Client: What chemical problem does this site on the HIT domain-containing protein pose?

Consultant: It mixes greasy side chains, charged groups and exposed loop backbone. A binder has to cover the nonpolar parts while supplying hydrogen-bond partners to the polar groups it buries. All structures and outcomes here come from computation, and none is an experimental measurement.

Client: The target sequence is: MTDSNLIGGAGMPDAWQRLWAPHRMSYLDGENRPLPGNDVECPFCKIVKLSDEDGLIVFRGKEAYVVMNLYPYNAGHLLTCTYRHVAELPDLSETERNEMLALTSHAMKVIRKVSNAVGFNIGINQGAVSGAGIAGHIHQHLVPRWAGDANFMPIIGKTKVIPQLLTESRAQLAAAWNQI

The starting design, a 93-residue minibinder, is: MKNLSALPIVKEYEGKYYLEFHGKLKDDEGKEYFARVFFESDVEDKDLEEFVLKVKEEVKKIAEEHPPNFKEKVKELAEEEGMKLLGVSLTEN

How do they meet?

Consultant: The binder's first strand pairs with the target's backbone at Lys158 and Lys160. Neighboring strands cover target Trp146, Phe152 and Met153, and a binder helix lies against target Ile162 and Leu165.

Client: What does M1E+K56N do?

Consultant: It is predicted to be neutral, so the starting design remains the running best. Binder position 1, in a loop, makes no lasting contact either way. On the helix, Asn56 still touches target Leu165 but gives up lysine's salt bridge to Glu168, which suggests that this charge pair is dispensable.

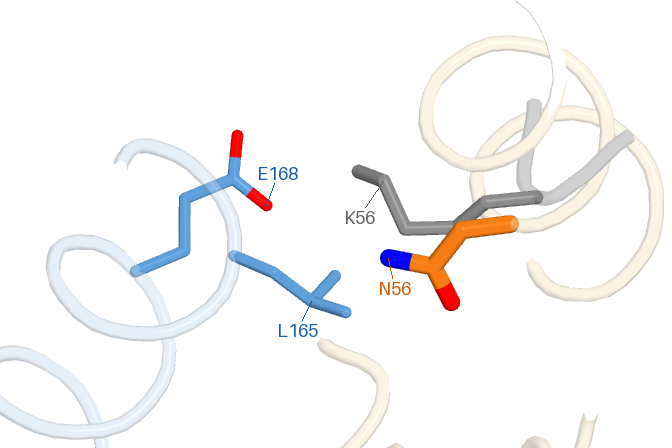
K56N beside target Leu165 and Glu168, with the old side chain gray, the new one orange and target residues blue. These views use one predicted model apiece and draw its polar contacts as dashes; the text counts only contacts that most of the models share.

Client: And S5T+P8G, on the first strand?

Consultant: Predicted binding is stronger, and this mutant becomes the running best. Binder Ser5 only grazed target Gln172, whereas Thr5 makes a backbone hydrogen bond to it and rests against Val114. Gly8 largely gives up proline's contact with target Leu165. Threonine's extra methyl may improve the fit, or glycine may let the strand settle; the two effects can't be separated.

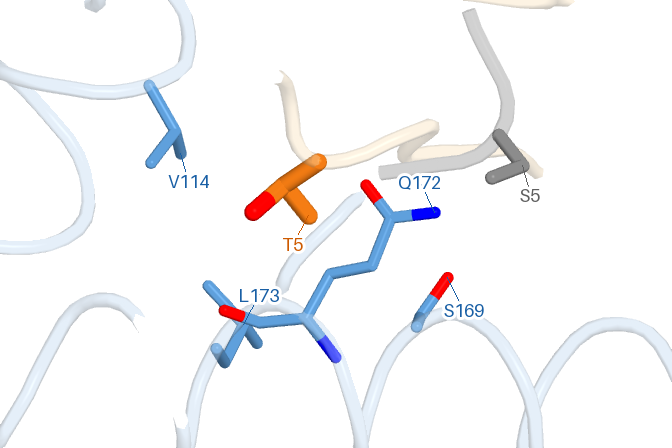
S5T near target Val114, Ser169, Gln172 and Leu173, with the old binder laid onto the new pose.

Client: How does L7R+Y13Q fare?

Consultant: It is predicted to bind worse, so neither edit is kept. Binder Leu7 nestled against target Gly76, Trp146 and Leu173, while Arg7 reaches only Ser169. Further along the strand, Gln13 retains target Pro154 but loses tyrosine's contacts with Ile156 and Gly157. Both edits trade nonpolar packing for polar groups, a likely source of the loss.

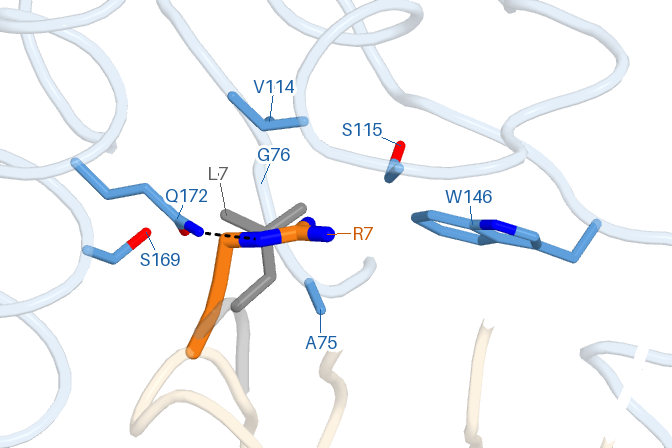
L7R amid target residues including Gly76, Trp146 and Ser169.

Client: What about L7M+G23Y?

Consultant: The pair is predicted to be beneficial and is carried forward. Binder Met7, flexible and nonpolar, keeps target Gly76 and Trp146 but lets go of Leu173. Position 23, on the second strand, has no persistent target contact as glycine or tyrosine. Tyrosine generally suits a strand better, but the contacts don't explain the gain.

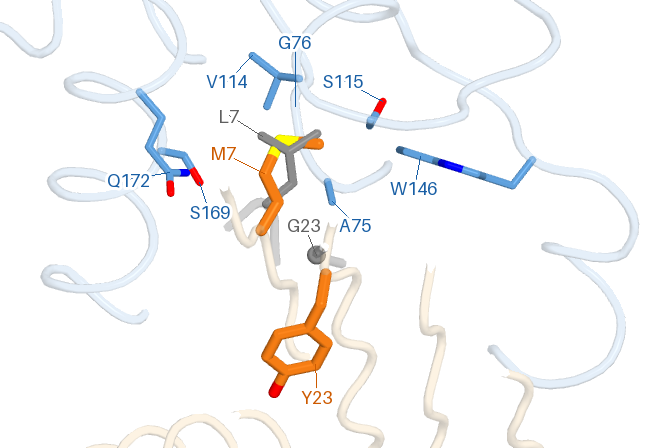
L7M+G23Y, with target residues including Gly76, Val114 and Trp146.

Client: What happens with T5D+L53F?

Consultant: Predicted binding is much weaker, and the running best stands. In that design, binder Thr5 packs against target Val114 and hydrogen-bonds to its backbone; Asp5 does neither, touching only Gln172. A carboxylate is probably a poor neighbor for valine. On the helix, Phe53 adds target Ile162 and Leu165 to leucine's contact with Gln164, yet the wider coverage doesn't rescue the mutant.

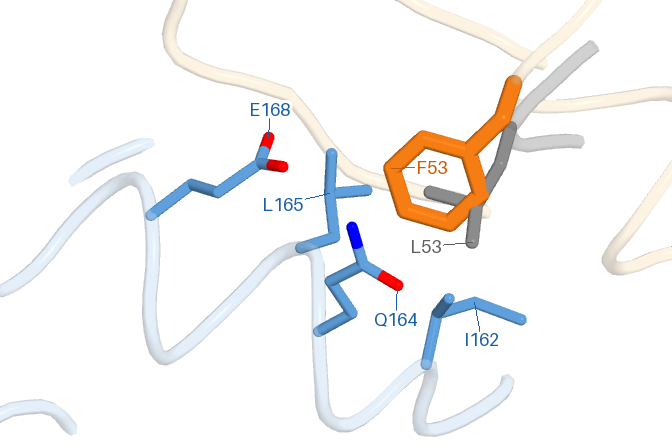
L53F beside target Ile162, Gln164, Leu165 and Glu168.

Client: And T5L+R36H?

Consultant: This mutant is predicted to bind far worse and is set aside. Binder Leu5 still meets target Val114 and Gln172, but has no hydroxyl, and the hydrogen bond to Val114 disappears. On the third strand, Arg36 lay against target Trp146 and bonded to the backbone of Ala147; the shorter His36 only brushes Ala147 through Asp149. Either lost backbone bond could matter.

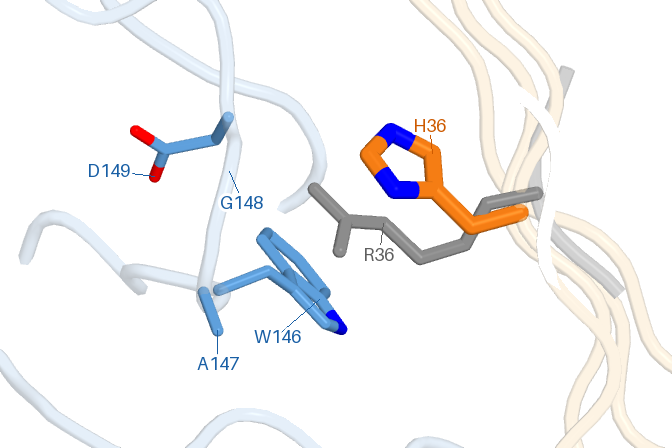
R36H next to target Trp146, Ala147, Gly148 and Asp149.

Client: Where does M7H+F34Y land?

Consultant: It is predicted to be strongly deleterious, so both edits are dropped. Binder His7 leaves methionine's partners, target Gly76 and Trp146, and hydrogen-bonds to Ser169. Tyr34, on the third strand, touches target Ser115 and Asn116 just as phenylalanine did. That points suspicion at the polar histidine, without proving it responsible.

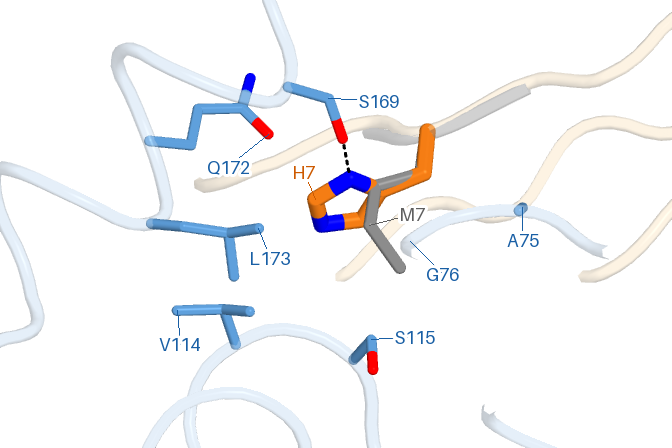
M7H among target residues including Gly76, Val114 and Ser169.

Client: What comes of H22Q+D45E?

Consultant: Predicted binding is essentially unchanged, as is the running best. Binder Gln22, on the second strand, takes over histidine's contact with target Trp146. On the helix, Glu45 preserves aspartate's salt bridge to target Lys160. Both positions seem to tolerate a substitute that does the same job.

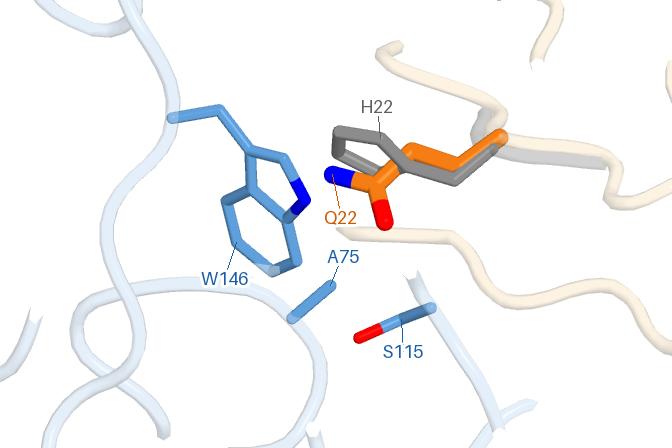
H22Q near target Ala75, Ser115 and Trp146.

Client: How about I9L+K11R?

Consultant: Predicted binding is weaker, and the edits aren't retained. Binder Leu9 meets the same target residues as isoleucine: Pro72, Asn74 and Ala75. Arg11 keeps lysine's hydrogen bond to the backbone of target Tyr73 and its contact with Met153, but loses Lys158. With so little changed, the contacts leave the cause unclear, though side-chain shape may matter along this stretch of strand.

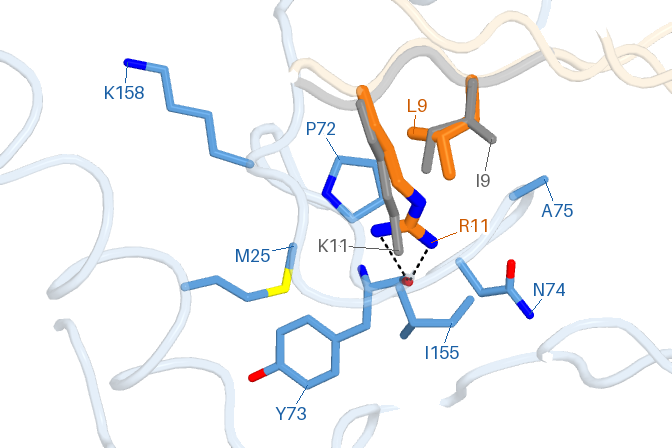
I9L+K11R, with target residues including Pro72, Tyr73, Asn74, Ala75 and Lys158.

Client: What is the prediction for A6S+M7F?

Consultant: The combination is predicted to be neutral and doesn't replace the running best. Binder Ser6 keeps alanine's hydrogen bond to target Gln172, which uses the binder's backbone. Phe7 exchanges target Gly76 and Trp146 for Val114, Ser169 and Leu173. Unlike arginine or histidine, it finds other nonpolar partners, which may be why it is tolerated.

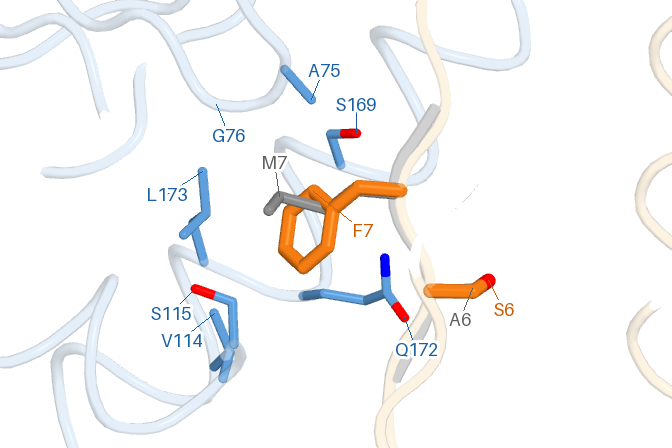
A6S+M7F near target residues including Val114, Ser169, Gln172 and Leu173.

Client: And F34Y+F38Y, on the third strand?

Consultant: This mutant is predicted to bind better and takes over as the running best. The rings keep their partners: binder Tyr34 against target Ser115 and Asn116, and Tyr38 against Phe152 and Met153. The hydroxyls may suit partly exposed positions, but no new hydrogen bond accounts for the gain. Since F34Y appears here too, His7 looks the likelier problem in M7H+F34Y.

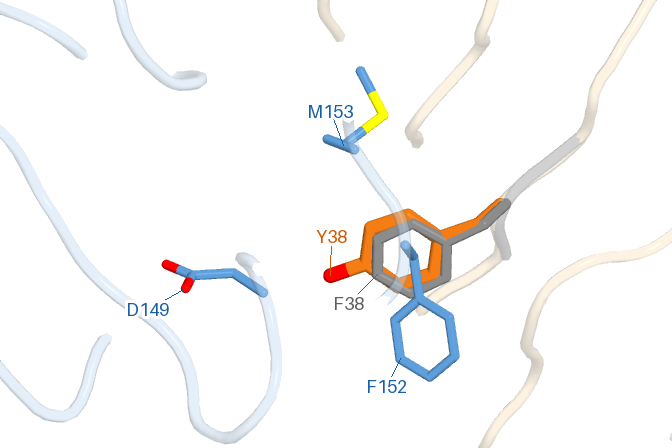
F38Y beside target Asp149, Phe152 and Met153.

Client: What does M7R+K56Y give?

Consultant: Predicted binding is far weaker, so the running best holds. Binder Met7 was packed among target Ala75, Gly76, Val114 and Trp146; Arg7 abandons them all for a hydrogen bond to Gln172. Tyr56 stays on target Leu165 without the salt bridge to Glu168. Losing that bridge was tolerated with asparagine, so the emptied nonpolar pocket is the stronger suspect, though tyrosine's bulk may contribute.

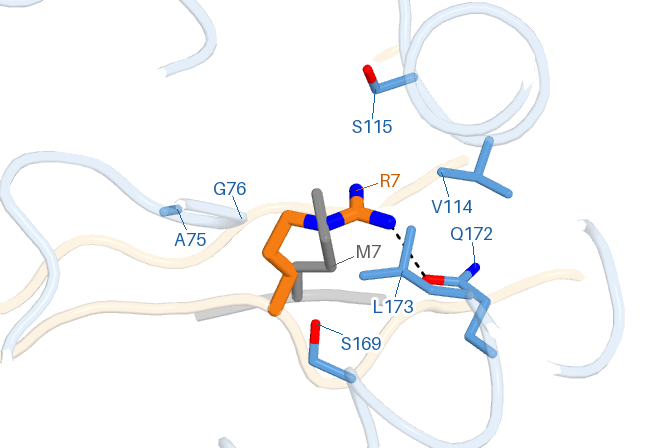
M7R with target residues including Ala75, Gly76, Val114 and Gln172.

Client: And Y38F+K56Y?

Consultant: It is predicted to be deleterious and isn't carried forward. Back as phenylalanine, binder residue 38 no longer holds steadily to target Phe152 and Met153. Tyr56 keeps target Leu165 and turns the Glu168 salt bridge into a hydrogen bond. This fits a useful role for Tyr38, but earlier designs made those contacts with phenylalanine, and Tyr56 could share the blame.

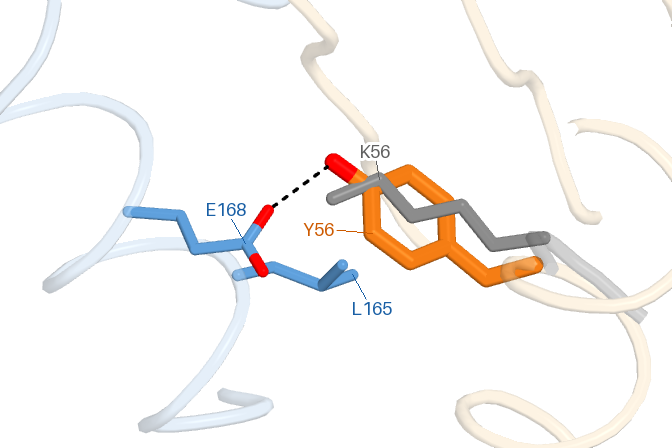
K56Y next to target Leu165 and Glu168.

Client: How does K11E+L86F do?

Consultant: It is predicted to bind much worse and is discarded. Binder Lys11 donated a hydrogen bond to the backbone of target Tyr73 and lay along Met153 and Lys158. Glu11 can't donate that bond and only skims the loops, while nearby binder residues lose target Met153 and Pro154. On the fourth strand, Leu86 hardly reached target Phe152 and Phe86 makes no stable contact, so the charge reversal is the more plausible cause.

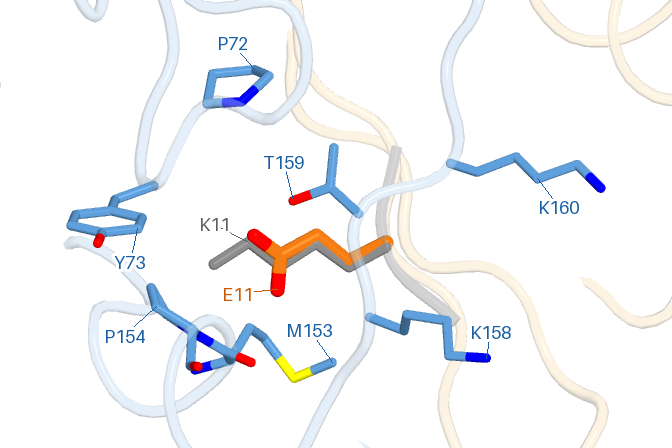
K11E among target residues including Tyr73, Met153, Pro154 and Lys158.

Client: What about A6N+V10E?

Consultant: Predicted binding is substantially weaker, leaving the running best in place. Binder Asn6 touches target Glu168, and its backbone bond moves from Gln172 to Ser169, while neighboring Thr5 loses its bond to Val114. Glu10 keeps valine's backbone pairing with target Lys160 and its contact with Ile162, but no longer packs against Lys160 and forms no salt bridge. A displaced strand end or a charge beside isoleucine could each be costly.

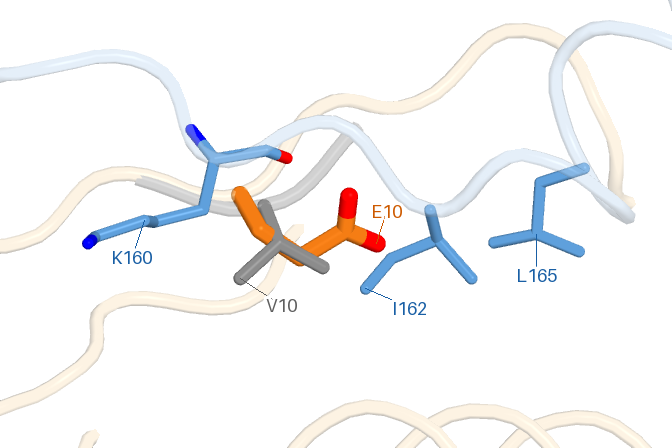
V10E beside target Lys160, Ile162 and Leu165.

Client: Which design is best overall?

Consultant: The one carrying S5T+L7M+P8G+G23Y+F34Y+F38Y. It is predicted to bind far better than the start, with a confidently modelled interface. Its sequence is: MKNLTAMGIVKEYEGKYYLEFHYKLKDDEGKEYYARVYFESDVEDKDLEEFVLKVKEEVKKIAEEHPPNFKEKVKELAEEEGMKLLGVSLTEN

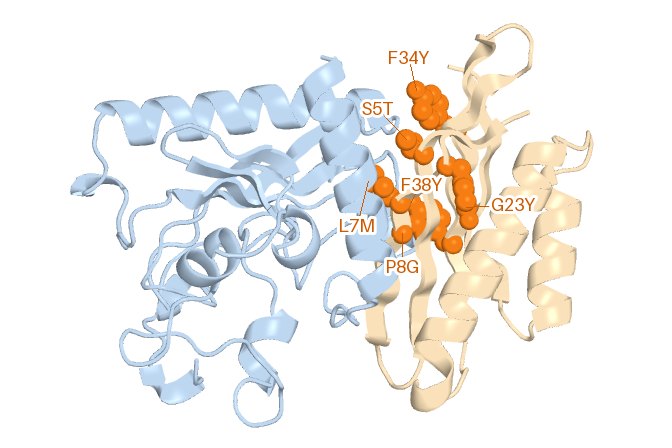
The final complex, with the target pale blue, the binder pale orange and side chains that differ from the start as orange spheres.

Client: So what does this target want from a binder?

Consultant: The predictions favor an edge strand whose Val10 and Glu12 pair with the backbone of target Lys160 and Lys158. Along it, they favor threonine at 5 beside target Val114, a small residue at 6, a nonpolar side chain at 7, isoleucine at 9, and lysine at 11 reaching the backbone of target Tyr73.

Elsewhere on the binder, they favor aromatic rings at 13, 34 and 38, the last two preferably tyrosine, and Arg36 against target Trp146 and Ala147. An acid at 45 pairs with target Lys160, while the salt bridge from 56 looks optional.

They disfavor arginine or histidine at 7, aspartate or leucine at 5, glutamate at 10 or 11, and possibly tyrosine at 56. Because the edits come in pairs, each preference is an inference, with nonpolar packing at position 7 the best supported.